The target is a polyketide cyclase from Gammaproteobacteria.

Target sequence: MWVEEYSKTYPGVKKEDIWQFWADVNNWPKWDKELEYCKMEAPFTKGSRFILKPIDGPKVEITLSEVIPNQKFTDYCKFFGATMYDDHELEETNNGLLIKSRISVTGILGFIWWQIVAKNVANSVPKQMDTLVEFARSKNAG

Starting minibinder sequence: MLDPSSRFYLEWLRFFYERAKEFLHEIEEEAARDDDEDLSFSLAELERHLEDAIEELREYLEENPDDDDPEYLDLVKKVIKLLEKILDVVRRAR

Backbone model:
Amino acid sequence: MWVEEYSKTYPGVKKEDIWQFWADVNNWPKWDKELEYCKMEAPFTKGSRFILKPIDGPKVEITLSEVIPNQKFTDYCKFFGATMYDDHELEETNNGLLIKSRISVTGILGFIWWQIVAKNVANSVPKQMDTLVEFARSKNAG
Amino acid sequence: MLDPSSRFYLEWLRFFYERAKEFLHEIEEEAARDDDEDLSFSLAELERHLEDAIEELREYLEENPDDDDPEYLDLVKKVIKLLEKILDVVRRAR
């Protein structure tokens, strides 16, 4: 199993400020610049599925395996010989909002999928997280 | 084979094949240059993973000879051959 984790604390941000954008899947490309589009017709709840089209890659169907509003969600997709998981968490602390990301890949071909896909996704997380927070702050200031 | 996940799965298998070919070229280039200690360590792990993956895929084909989508099975056969090429390069580099 391959795993990469990243977290950062952001002052002046509340969990609801971020959750609203995580739960708004159709608008993910507004703050995640690696995405061409996302399409979700179902509610943002456990078991729901959505389509994600990355700029560099084919469309993929994503399944929500866990959703706890304003706290966490997990999504996954299945590839040939591997499953990629993406875990997202929010924790309010005395120093601000701690945002956590965990990307993992399992399966017999997981090490290759890590090299050709998941490593690049994980490497983009620090910038993506900063961009999401900046996006959320701009909406709250308005 | 017509459900949305099966359709995107084939596209991702094609994507996998093309990116794994690029990975083979990267390994061939590294093997042609001076050795790196980290590369040698990674080559031993890569060898084991490739051996296990090739075995698993061969078993998959034995269980599903011609009942699945022919294009899908053809891509799996191509992937096995590519992994075998990568394994050969890794073994020669060790």
């Amino acid at each position: 199993m391959w795993v990469e984790e990243y977290s950062k604390t952001y002052p002046g941000v509340k969990k609801e400020d971020i959750w609203q954008f995580w739960a708004d899947v159709n608008n993910w490309p507004k703050w995640d610049k690696e995405l061409e589009y996302c399409k979700m017709e179902a509610p943002f709840t456990k078991g729901s599925r959505f389509i994600l089209k990355p700029i560099d890659g084919p469309k993929v169907e994503i399944t929500l395996s866990e959703v706890i509003p304003n706290q966490k969600f997990t999504d996954y997709c299945k590839f040939f010989g591997a499953t990629m998981y993406d875990d997202h968490e929010l924790e309010e602390t005395n120093n601000g909002l701690l945002i956590k990301s965990r990307i993992s890949v399992t399966g017999i071909l997981g090490f290759i999928w890590w090299q050709i896909v998941a490593k690049n996704v994980a490497n983009s997380v620090p910038k993506q997280m900063d961009t999401l927070v900046e996006f959320a702050r701009s909406k709250n200031a308005g | 084979m017509l459900d949305p996940s099966s359709r995107f799965y084939l596209e991702w298998l094609r994507f996998f094949y093309e990116r794994a070919k690029e990975f083979l070229h990267e390994i061939e280039e590294e093997a042609a240059r001076d050795d790196d200690e980290d590369l040698s360590f990674s080559l031993a792990e890569l060898e084991r993973h490739l051996e296990d993956a090739i075995e698993e895929l061969r078993e998959y084909l034995e269980e599903n000879p011609d009942d699945d989508d022919p294009e899908y099975l053809d891509l799996v056969k191509k992937v096995i051959k590519l992994l075998e090429k990568i394994l050969d390069v890794v073994r020669r580099a060790r």

All structures and binding effects described here were predicted by computation rather than measured.

## Variant 1: F15M+L83M

F15M+L83M was predicted to impair binding, so the starting design remained the template. In binder helix 1, F15 had rested against target G57 and P58, whereas methionine reached only P58. M83 in helix 3 settled against target L109, and binder S5 met target K78. Losing the ring may have outweighed these gains, although neither change was tested alone.

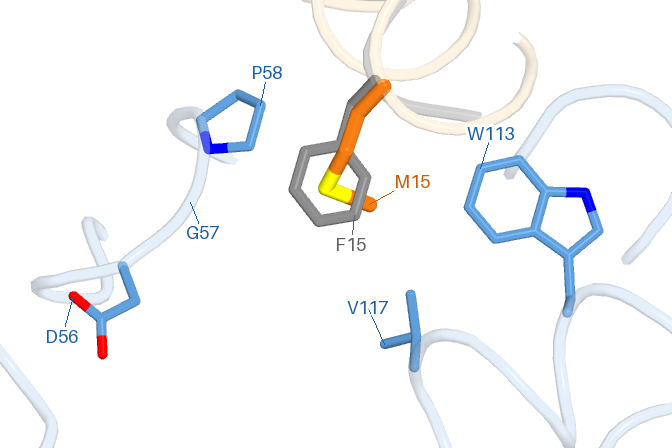
F15M beside target D56, G57, P58, W113 and V117, with the old side chain gray, the new one orange and target residues blue. Here and below, any dashes link polar atoms that lie close in one sampled model; a bond that most other predictions lack is treated as absent in the text.

## Variant 2: F8A+Y9D+H49N

F8A+Y9D+H49N also impaired predicted binding and was dropped. Binder loop residue F8 had covered target I51, K59, V60 and E61, but alanine only grazed F80. In helix 1, D9 lost the tyrosine's contacts with target F79 and F80, while N49 in helix 2 kept target F111 but lost W2. Removing three rings probably left too little surface buried.

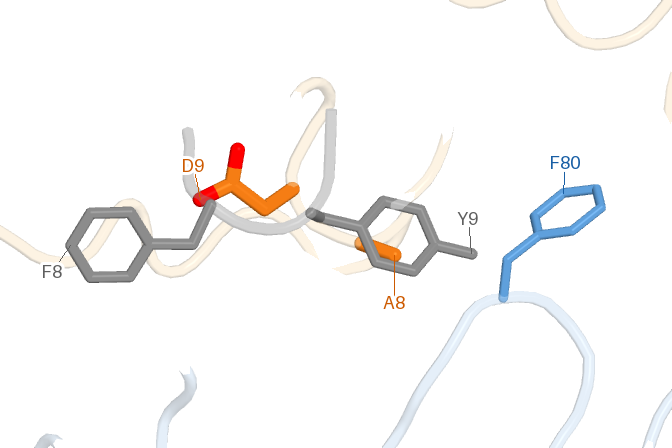
F8A and Y9D near target F80, with the old binder overlaid on the new pose.

## Variant 3: F8W+V76L

With F8W+V76L, modelled binding was impaired, and the template stayed. W8 retained target I51, K59 and E61 but missed V60, while L76 in helix 3 touched target F80 as valine had. Binder F15 and F16 picked up target V117 and L109, respectively, so the contacts did not clearly explain the decline.

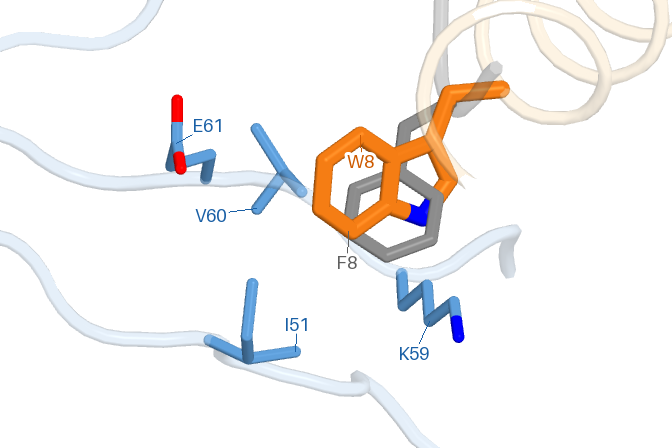
F8W beside target I51, K59, V60 and E61.

## Variant 4: L13Y+F15M+L50M

L13Y+F15M+L50M was predicted to impair binding greatly and was discarded. L13 in helix 1 had leaned on target F80, but the larger, more polar tyrosine found no lasting partner. That loss was a plausible cause, since contacts grew elsewhere: M15 met target P58 and W113, M50 added target I112 to F111, and binder V79 reached target F80.

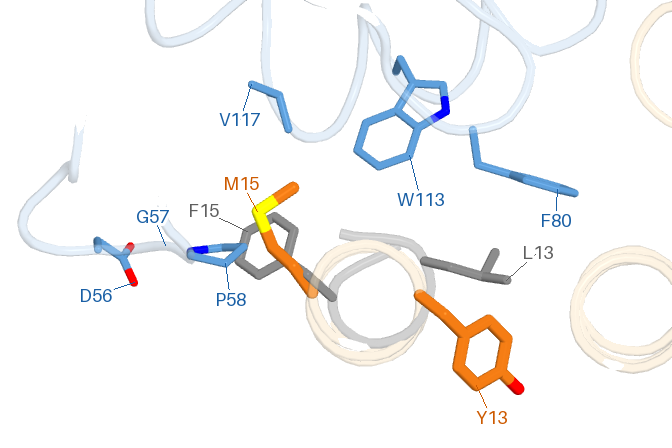
F15M and L13Y with target D56, G57, P58, F80, W113 and V117.

## Variant 5: L2F+F15Y

L2F+F15Y was predicted to improve binding and became the template. In the N-terminal loop, L2 had made no stable contact, whereas F2 lay against target F80, G81, I108 and L109. Binder M1 also gained a backbone-to-backbone hydrogen bond with target G81. Y15 simply kept target G57 and P58, which suggested that the gain came from anchoring the terminus on a hydrophobic patch.

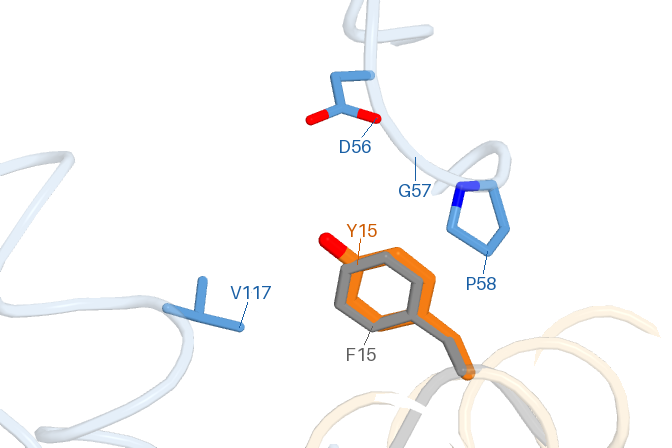
F15Y beside target D56, G57, P58 and V117.

## Variant 6: Y9I+F23H+Y72Q

Y9I+F23H+Y72Q severely impaired predicted binding and was not kept. In the template, Y9 no longer had a stable partner, F23 in helix 1 touched target Q115, and Y72 in helix 3 touched target F80. More polar replacements at 23 and 72 may have weakened that packing, but the variant could not be placed reliably on the target.

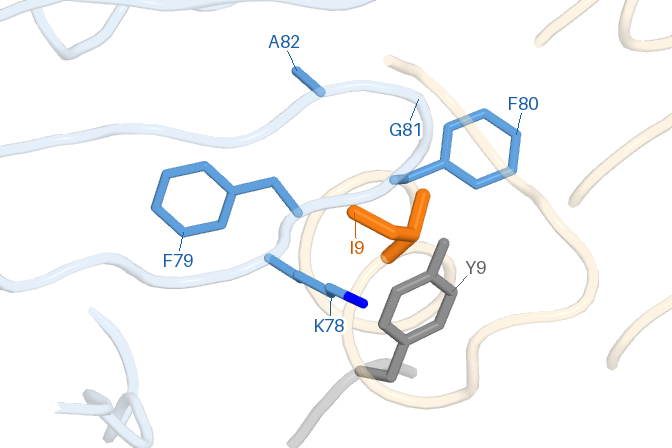
Y9I near target K78, F79, F80, G81 and A82, with the variant overlaid on the earlier design's pose.

## Variant 7: F16I+L39Y

For F16I+L39Y, the prediction was strongly impaired binding, leaving the template in place. F16 in helix 1 had sat among target L109, I112, W113 and I116, and the smaller isoleucine lost L109. Loop residue L39 had brushed target Q115, while Y39 made no lasting contact. Binder M1 also lost its hydrogen bond and F2 lost target L109, suggesting a loosened terminus.

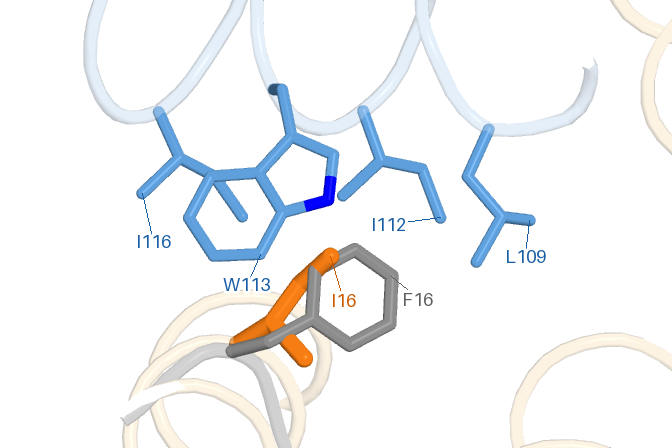
F16I among target L109, I112, W113 and I116.

## Variant 8: E11H+A53V

E11H+A53V was expected to impair binding sharply and was set aside. E11 in helix 1 had touched target P58, and A53 in helix 2 had touched target F111. Valine is bulkier than alanine and less suited to helices, but with no trustworthy model of the complex, the cause stayed unresolved.

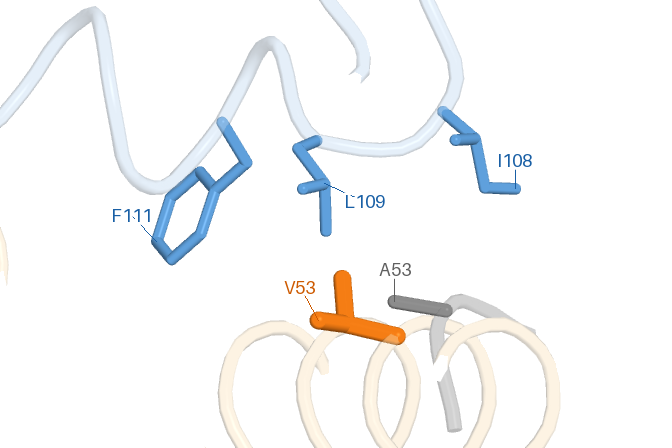
A53V near target I108, L109 and F111.

## Variant 9: F16Y+Y72I

F16Y+Y72I greatly impaired computed binding and was dropped. Y16 kept target L109, I112 and W113 but lost I116, and I72 gave up target F80. The binder's M1 hydrogen bond disappeared, as did F2's contacts with target I108 and L109. A hydroxyl may be costly in this nonpolar site, though losing the ring at 72 could also have mattered.

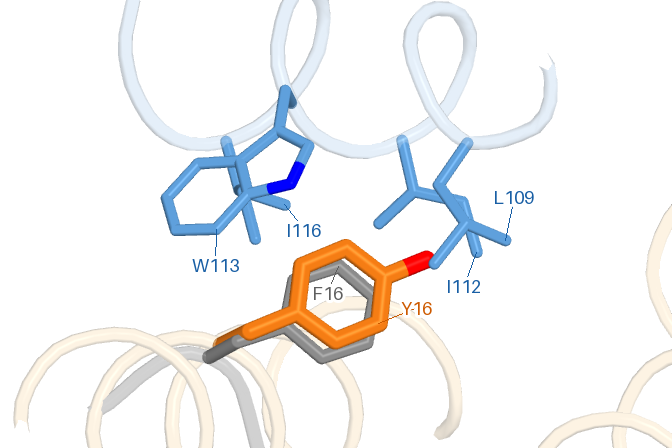
F16Y among target L109, I112, W113 and I116.

## Variant 10: F16W+F41D

F16W+F41D was likewise predicted to impair binding heavily, and the template stood. Despite its size, W16 lost target L109 while keeping I112, W113 and I116. In a binder loop, the charged D41 abandoned phenylalanine's contact with target F111. The terminus lost the same contacts as in variant 9, hinting that its placement depended on the fit at position 16.

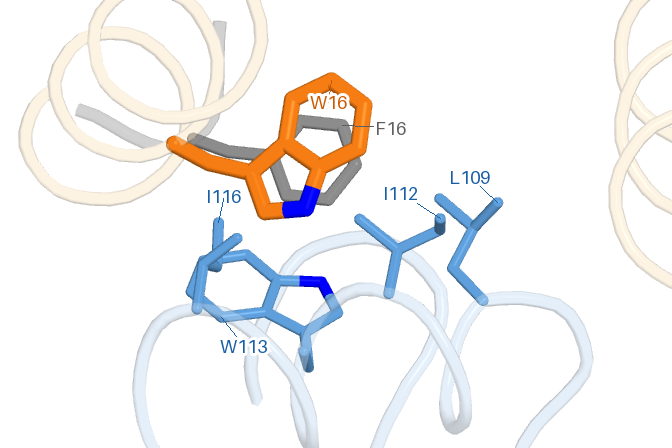
F16W among target L109, I112, W113 and I116.

## Variant 11: F2T+F16E

With F2T+F16E, predicted binding was severely impaired, and neither change was kept. Both phenylalanines had covered hydrophobic target surface, sharing L109 as a partner. No dependable bound arrangement emerged, but a small polar residue and a carboxylate would be poor chemical matches for that surface.

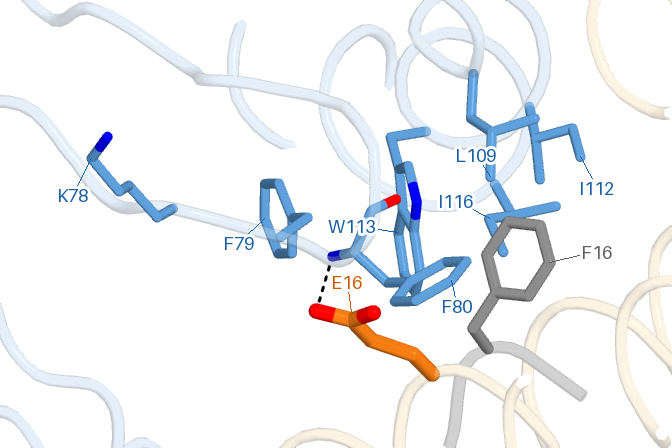
F16E with target K78, F79, F80, L109, I112, W113 and I116.

## Variant 12: Y15T+H49R

Y15T+H49R improved predicted binding, and both changes entered the template. T15 kept target P58 but lost G57, and R49 kept target F111 but lost W2. Binder W12 and A53 also shed some packing, while R19 gained a hydrogen bond to the backbone of target D56. That bond may have helped, but the contacts, mostly losses, explained the gain poorly.

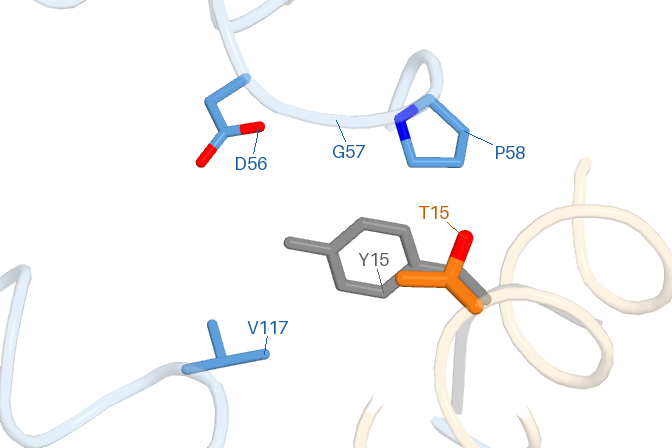
Y15T beside target D56, G57, P58 and V117.

## Variant 13: R49E+Y72P

R49E+Y72P was predicted to impair binding greatly and was discarded. E49 still touched target F111, P72 lost target F80, and binder R7 reached target E61. Proline may have distorted helix 3, and a negative charge may suit the aromatic target surface less well than arginine. The two effects could not be separated.

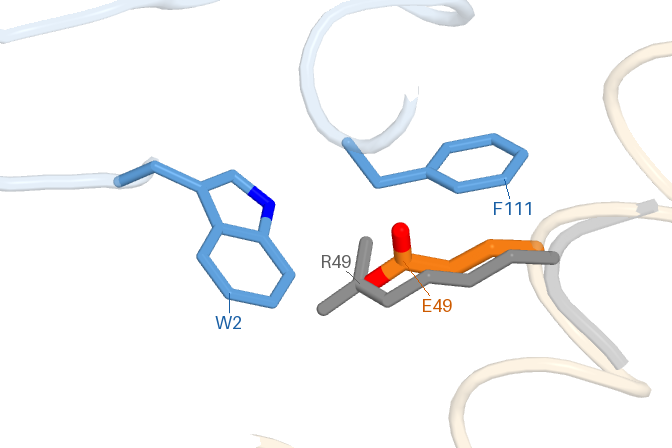
R49E beside target W2 and F111.

## Variant 14: W12K+T15W+R19V

W12K+T15W+R19V, all in helix 1, was predicted to improve binding and became the template. W12 had contacted target G57, P58, F79 and W113 and hydrogen-bonded to the K59 backbone; K12 instead bonded to the backbone of target K78. Where T15 had touched only target P58, W15 spanned P58, V60, F79, W113 and V117.

V19 gave up arginine's hydrogen bonds and its salt bridge with target D56, resting on target W113 and I116. Binder F16 traded target I116 for F80, and E22 reached target I116. In effect, the tryptophan moved one helical turn, where it probably filled the hydrophobic site better, though no change was isolated.

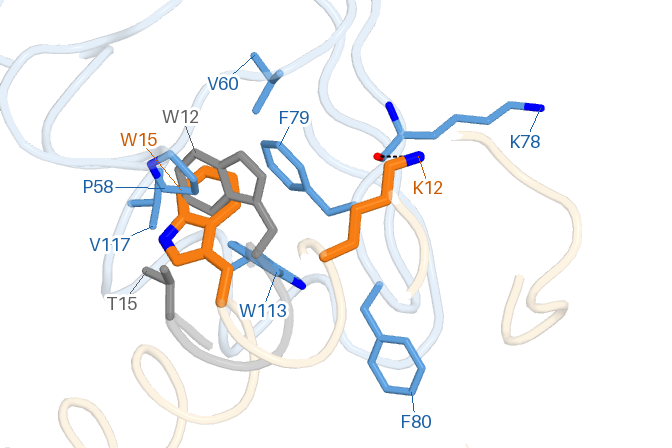
W12K and T15W with target P58, V60, K78, F79, F80, W113 and V117.

## Variant 15: F2M+F23H

F2M+F23H strongly impaired modelled binding and was not carried forward. F2 had covered target F80, G81 and I108, and F23 by now lay against target F111, I112, Q115 and I116. As in variant 6, which also carried F23H, the binder's placement was uncertain. This cast suspicion on the polar histidine without excluding a cost from F2M.

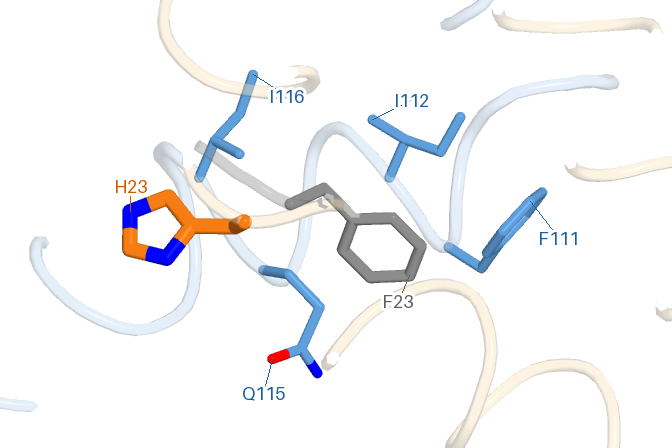
F23H beside target F111, I112, Q115 and I116.

## Variant 16: L50V+D52V+A53I

L50V+D52V+A53I, in helix 2, was predicted to impair binding, so the template was retained. V52 and I53 turned glancing contacts into packing on target I108 and, for I53, L109. Binder R49 gained hydrogen bonds to the target backbone at G107 and I108. However, the shorter V50 lost target F111, F2 lost target G81 and I108, and R7 lost target E61. Helix 2 may have gained I108 at the terminus's expense.

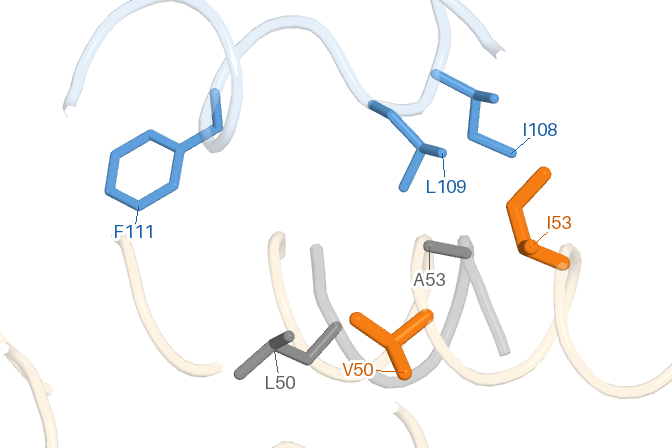
A53I and L50V near target I108, L109 and F111.

## Final design

The best design was variant 14, carrying L2F+W12K+T15W+R19V+H49R relative to the start. Its predicted binding was greatly improved, and its interface was modelled with confidence.

Final sequence: MFDPSSRFYLEKLRWFYEVAKEFLHEIEEEAARDDDEDLSFSLAELERRLEDAIEELREYLEENPDDDDPEYLDLVKKVIKLLEKILDVVRRAR

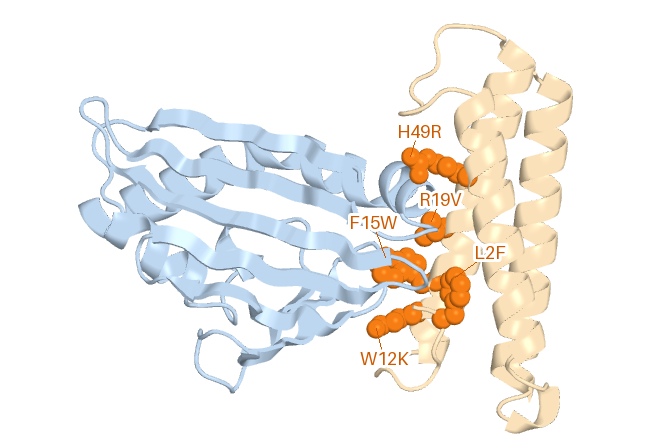
The final complex, with the target pale blue, the binder pale orange and side chains that differ from the start as orange spheres.

## What the predictions favored

The predictions favored a hydrophobic face on binder helix 1, set against target F79, F80 and the helix spanning F111 to V117. It held tryptophan at 15, phenylalanine at 16 and 23, and aliphatic residues at 13 and 19. Binder loop phenylalanines extended it: F2 near target F80 and I108, F8 near I51, and F41 on F111, which binder L46, R49 and L50 also covered. Polar links completed the interface, including binder M1 to target G81, R7 to E61, K12 to K78 and E26 to Q115.

Disfavored variants replaced F16, put histidine at 23, resized F8, altered L13, L50 or Y72, enlarged A53, or placed acidic residues at 9, 16, 41 or 49. All these changes came in combinations, so their individual costs remained inferences. Added contacts alone did not ensure better predicted binding, particularly when existing hydrophobic anchors were lost.